# Nanobody mutations at the interface with a DUF1488 domain-containing protein

Target, a DUF1488 domain-containing protein from Pseudomonadota: MVRRTHTPCAGGHDIPLSFPNGSRSYDPTRRRVRFWGYDSALEITFFVEVDALMPVDPQSEADPESAHAEAIALQAFDEGVARIREVAAAVHARRPAYSHHLTLSDF

Starting nanobody, numbered sequentially along the chain: QVQLVESGGGLVQAGGSLRLSCAASGSILSNNQMGWYRQAPGKQRELVAAITVIGALIYADSVKGRFTISRDNAKNTVYLQMNSLKPGDTAVYYCNLYFAENKEPQQYWGQGTQVTVSS

All structures and binding effects reported here were computed, not measured.

## CDR3 and the CDR2 contact patch

The mutation p.Ala100His appeared to have no effect on predicted binding relative to the starting nanobody, which served as the reference. In CDR3, histidine rested against target Leu104 just as alanine had, so the larger side chain found no new partner.

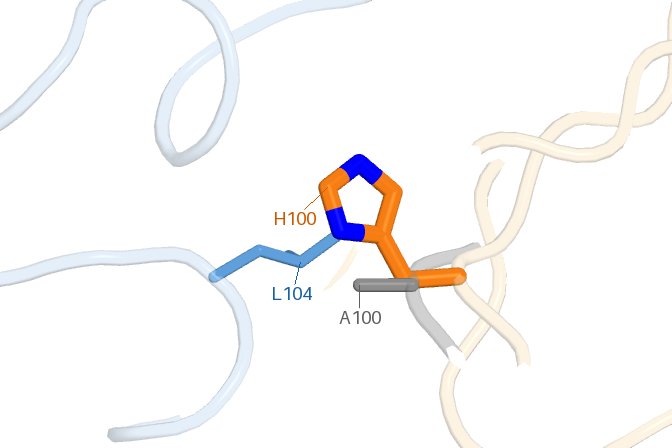
Binder p.Ala100His beside target Leu104, with the old side chain in gray, the new one in orange and the target in blue. These views use one predicted model apiece and draw its polar contacts as dashes; only those that persist from model to model count as bonds in the text.

Following p.Tyr98Ile, the modelled complex was about as stable as the reference. Tyrosine at this CDR3 position had packed against target Leu104, whereas isoleucine only grazed it, suggesting that the ring was dispensable in this background.

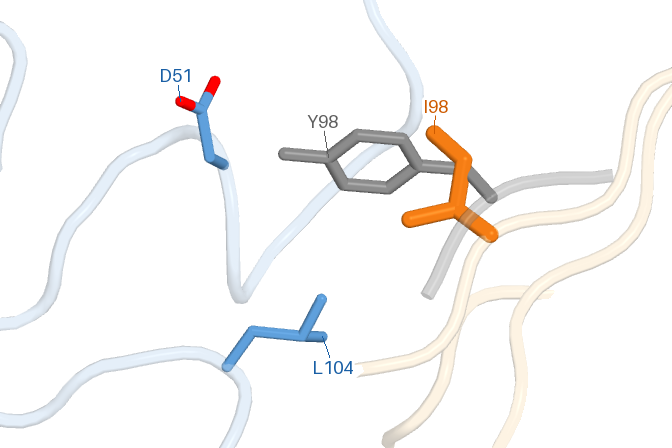
Binder p.Tyr98Ile with target Asp51 and Leu104.

The model indicated that p.Ile54Glu together with p.Tyr98Phe greatly weakened the interface. No reliable binding mode emerged. In CDR2, Ile54 had lain against target Gly80, Arg83, Ile84 and Phe107, while Tyr98 had contacted Leu104. Burying a carboxylate in the largely nonpolar Ile54 site was a plausible cause, although this design did not separate the mutations.

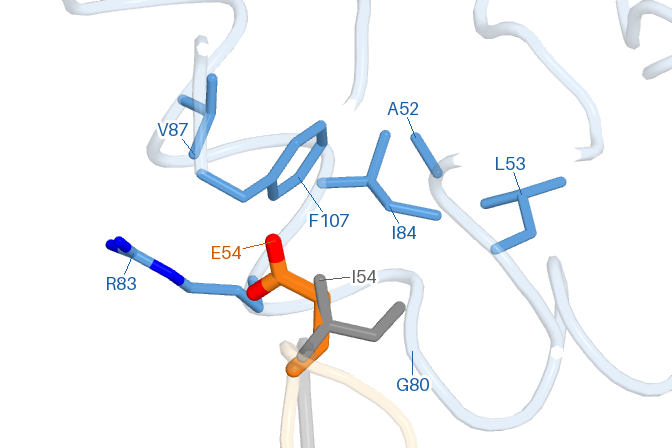
Binder p.Ile54Glu, overlaid on the reference pose, with target Leu53, Gly80, Arg83, Ile84 and Phe107.

Once p.Phe99Met was in the sequence, predicted affinity was essentially unchanged. Both side chains at this CDR3 position made only marginal contact with target Leu104.

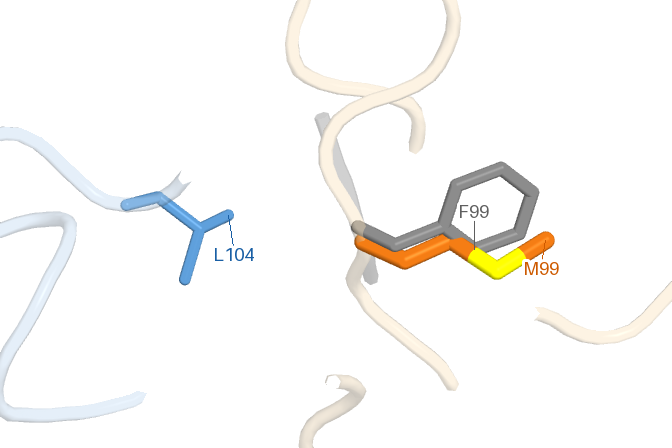
Binder p.Phe99Met near target Leu104.

For p.Phe99Gln, the computed binding verdict was steady. The polar glutamine skimmed target Leu104 as phenylalanine had. Binder Asn31 lost its hydrogen bond to the backbone of target Phe107, at no evident cost.

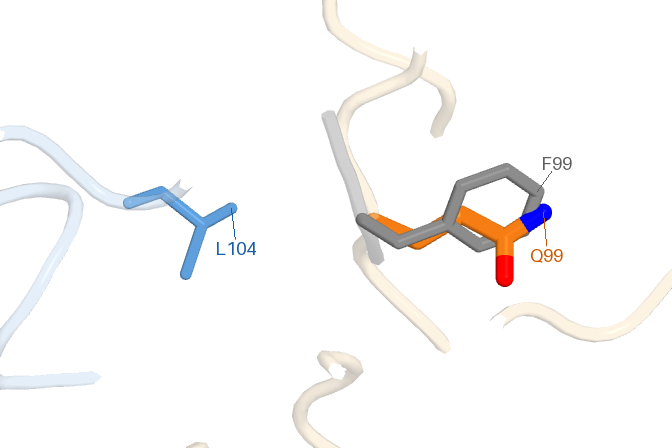
Binder p.Phe99Gln near target Leu104.

The p.Gln107Arg variant showed poorer predicted binding. Gln107 in CDR3 had scarcely reached target Val56, whereas arginine packed against it and formed a salt bridge with target Asp51. These added contacts did not explain the decline, though the cost of stripping water from charged groups can outweigh their pairing.

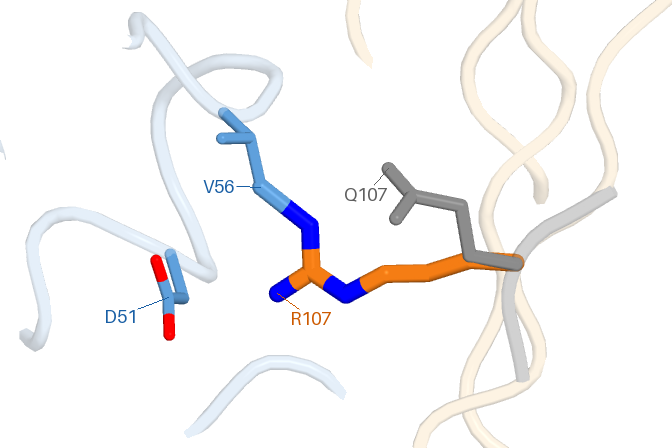
Binder p.Gln107Arg with target Asp51 and Val56.

The mutation p.Ala100Thr appeared to leave modelled binding unaffected. The branched, polar threonine touched target Leu104 more lightly than alanine had. The starting nanobody therefore remained the reference.

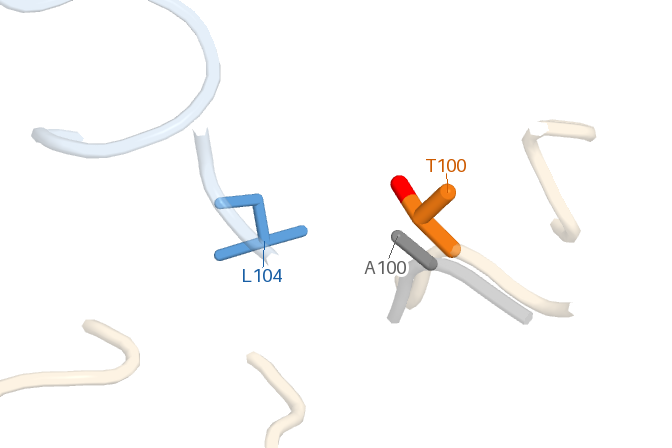
Binder p.Ala100Thr beside target Leu104.

Following p.Tyr98Phe and p.Ala100Met together, the complex was predicted to be far more stable. Both positions packed against target Leu104 before and after. Removing a hydroxyl and adding a flexible nonpolar chain may have improved the fit around that leucine, but neither mutation could be credited individually. This design became the reference, carrying both forward.

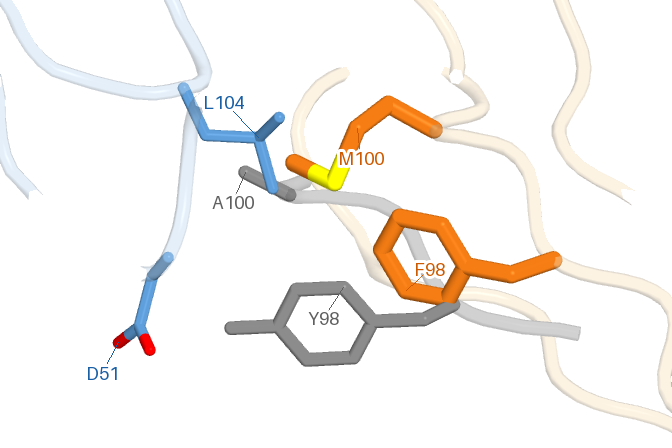
Binder p.Tyr98Phe and p.Ala100Met with target Asp51 and Leu104.

## CDR1 and CDR2

According to the model, p.Gln33Thr severely weakened the interface. Gln33 in CDR1 had packed against target Pro55, and with threonine the nanobody could not be placed reliably. The shorter, β-branched side chain may have been unable to reach this part of the target.

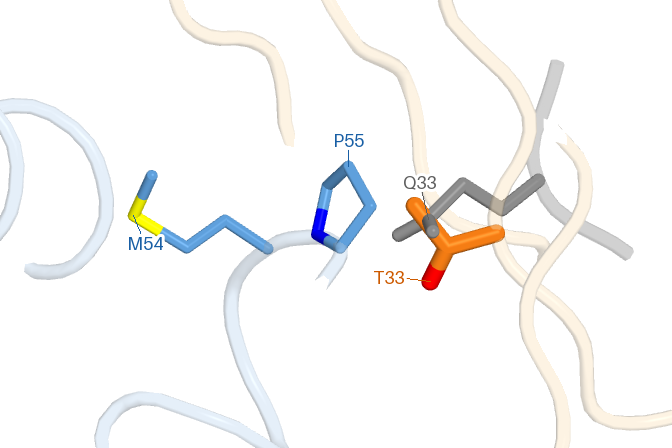
Binder p.Gln33Thr with target Met54 and Pro55.

With p.Ile54Met in the sequence, expected affinity was much lower. Isoleucine had nestled among target Leu53, Gly80, Arg83, Ile84 and Phe107, whereas methionine yielded no dependable complex. Because methionine is also nonpolar, the site probably required isoleucine's compact, branched shape as well as its hydrophobicity.

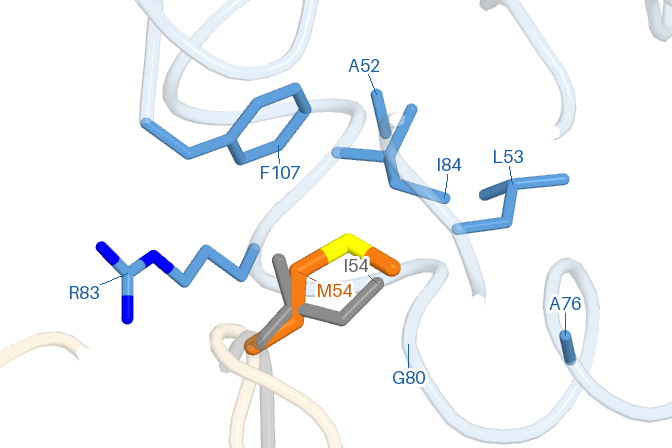
Binder p.Ile54Met with target Leu53, Gly80, Arg83, Ile84 and Phe107.

For p.Leu57Gln, the predicted verdict was sharply worsened binding. Both side chains at this CDR2 position only brushed target Gln75 and Glu79. Elsewhere, binder Tyr37 lost its packing and backbone hydrogen bond with target Val56, and binder Ile58 lost contact with target Ile72. The effect thus seemed indirect, perhaps arising from altered seating of the nanobody.

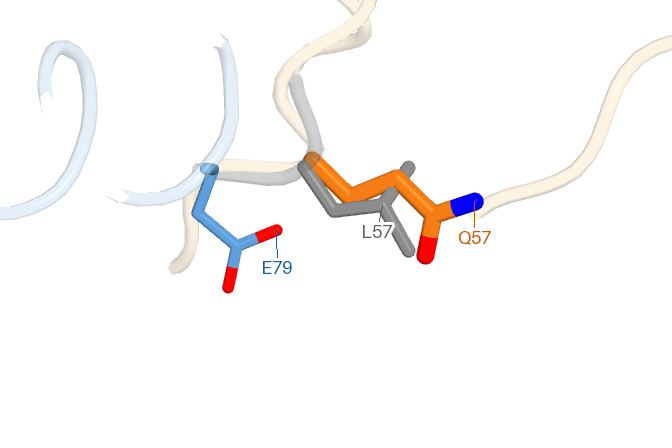
Binder p.Leu57Gln near target Glu79.

The p.Gln33His variant showed better predicted binding. Where glutamine had packed only against target Pro55, histidine also contacted target Met54 and Leu104 and hydrogen-bonded to the backbone of Asp51. Its flat, polar ring plausibly suited a site offering both nonpolar surface and exposed backbone.

The pose also shifted. In the binder framework, Tyr37 gave up its contacts with target Val56 and packed against Asp57, while Arg45 formed a salt bridge with target Asp57 and a hydrogen bond with Gln59. Binder Asn31 lost its hydrogen bond to the backbone of target Phe107. This design became the reference.

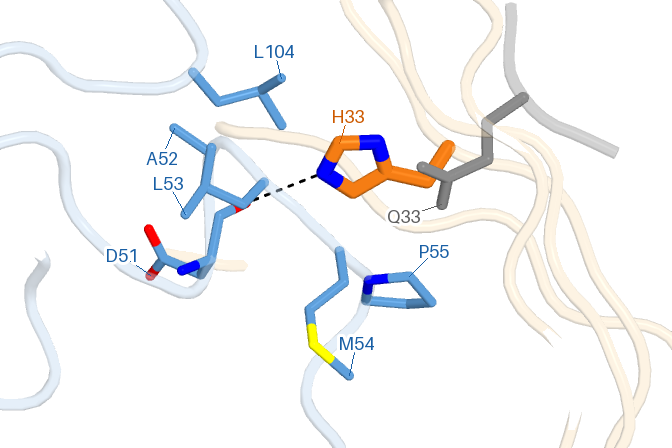
Binder p.Gln33His with target Asp51, Met54, Pro55 and Leu104.

## CDR3 and the interface rim

In this background, p.Phe99Met appeared to have no effect on computed binding. As before, either side chain lay at the fringe of target Leu104.

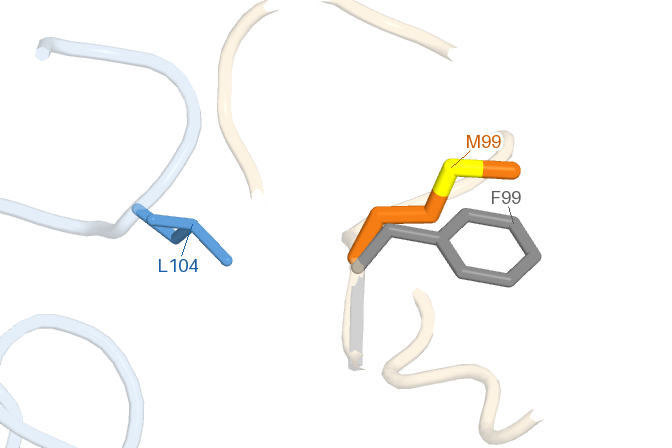
Binder p.Phe99Met near target Leu104.

Following p.Leu57Asn, the predicted complex was about equally stable. Leucine had brushed target Gln75 and Glu79, and asparagine brushed only Glu79, while binder Ile58 gained packing against Gln75. Polarity alone therefore seemed unlikely to explain the earlier glutamine result, although the reference had changed in between.

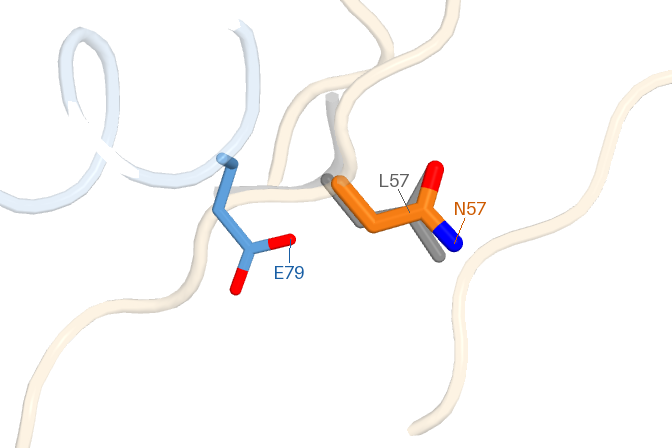
Binder p.Leu57Asn near target Glu79.

The model suggested that p.Phe98Tyr with p.Phe99Gly left the strength of the interface intact. Phe98 had packed against target Asp51, Pro55, Val56 and Leu104. Tyrosine lost the Pro55 contact but hydrogen-bonded to Asp51, and position 99 stayed peripheral. Binder Tyr37 returned from target Asp57 to Val56 and Pro58, and binder Arg45 released Asp57 and Gln59. These gains and losses may have cancelled.

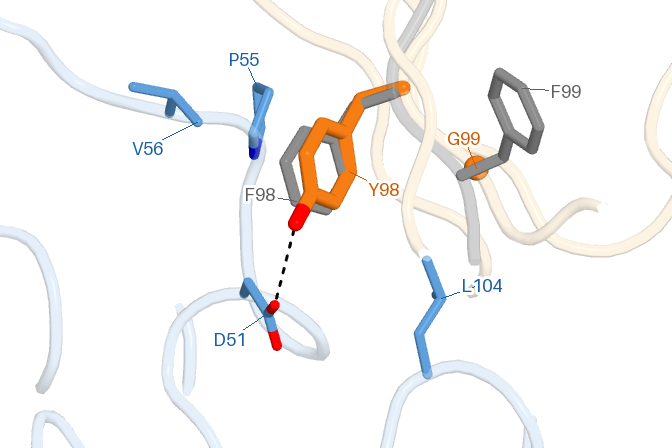
Binder p.Phe98Tyr and p.Phe99Gly with target Asp51, Pro55, Val56 and Leu104.

Once p.Gln107Asn was introduced, modelled affinity was roughly unchanged. Glutamine had packed against and hydrogen-bonded to target Asp57, whereas the shorter asparagine bonded to the backbone of target Val56. One polar contact apparently substituted for the other, and the reference was retained.

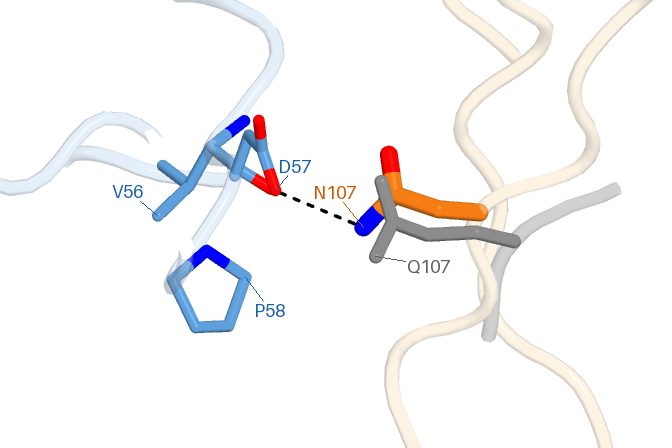
Binder p.Gln107Asn with target Val56, Asp57 and Pro58.

For p.Met100His, the computed verdict was improved binding. Histidine preserved methionine's packing against target Leu104 and added packing and a hydrogen bond with target Asp51. Binder Tyr37 moved from target Asp57 to Val56 and Pro58, and binder Arg45 lost its bonds to Asp57 and Gln59.

The same framework rearrangement had brought no gain with p.Phe98Tyr and p.Phe99Gly, pointing to the histidine contacts as the likelier cause. Histidine had been neutral here in the starting nanobody, where it contacted only Leu104, so its benefit probably depended on His33, Phe98 or both. The mutation was kept.

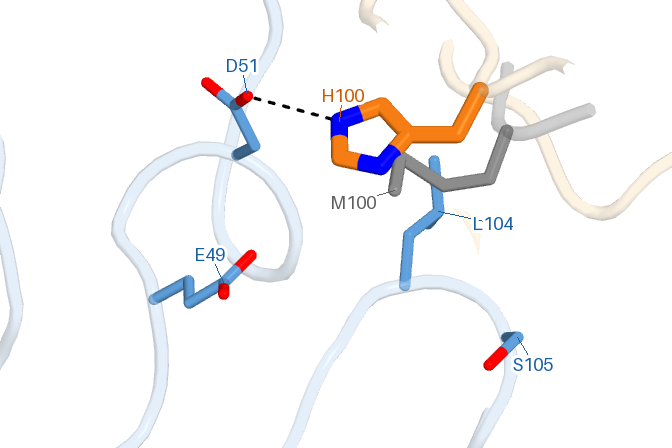
Binder p.Met100His with target Glu49, Asp51, Leu104 and Ser105.

## The assembled interface

The best design carried p.Gln33His, p.Tyr98Phe and p.Ala100His relative to the starting nanobody. It was predicted to bind far better, with a confidently modelled interface.

Final sequence: QVQLVESGGGLVQAGGSLRLSCAASGSILSNNHMGWYRQAPGKQRELVAAITVIGALIYADSVKGRFTISRDNAKNTVYLQMNSLKPGDTAVYYCNLFFHENKEPQQYWGQGTQVTVSS

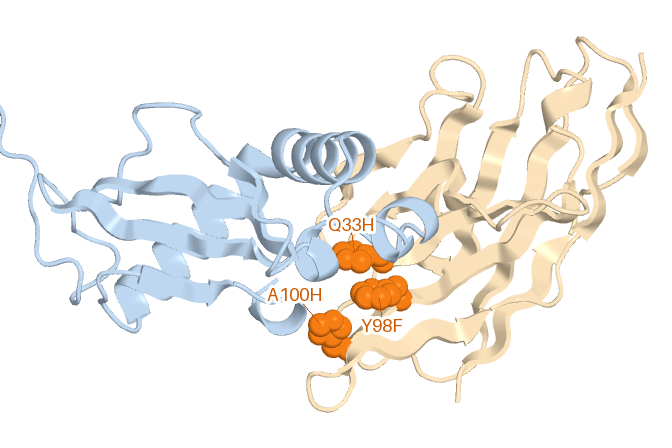
The final complex, with the target in pale blue, the binder in pale orange and side chains that differ from the start as orange spheres.

## What the target wants from a binder

The predictions favored rings at binder positions 33, 98 and 100, facing target Asp51, Met54, Pro55, Val56 and Leu104. His33 hydrogen-bonded to the backbone of Asp51 and Met54, Phe98 supplied broad packing, and His100 bridged Asp51 and Leu104. These residues are best considered as a set, since the value of His100 depended on its background.

In CDR2, the predictions favored keeping the branched, nonpolar Ile54 against target Gly80, Arg83 and Phe107. Further nonpolar support, not tested by mutation, came from binder Ala50 on target Pro55, Val53 on Leu104 and Phe107, Ala56 on Glu79, and Ile58 on Ile72 and Ala76. At the edges, binder Asn31 hydrogen-bonded to the backbone of target Leu104 and Ser105, and binder Tyr37 to that of Val56.

Binder position 99 tolerated varied side chains, and position 107 accepted either neutral amide. The predictions argued against threonine at 33, methionine and probably glutamate at 54, glutamine at 57, and arginine at 107 despite its salt bridge. Overall, they favored close-fitting side chains that combined packing with hydrogen bonds around target Asp51.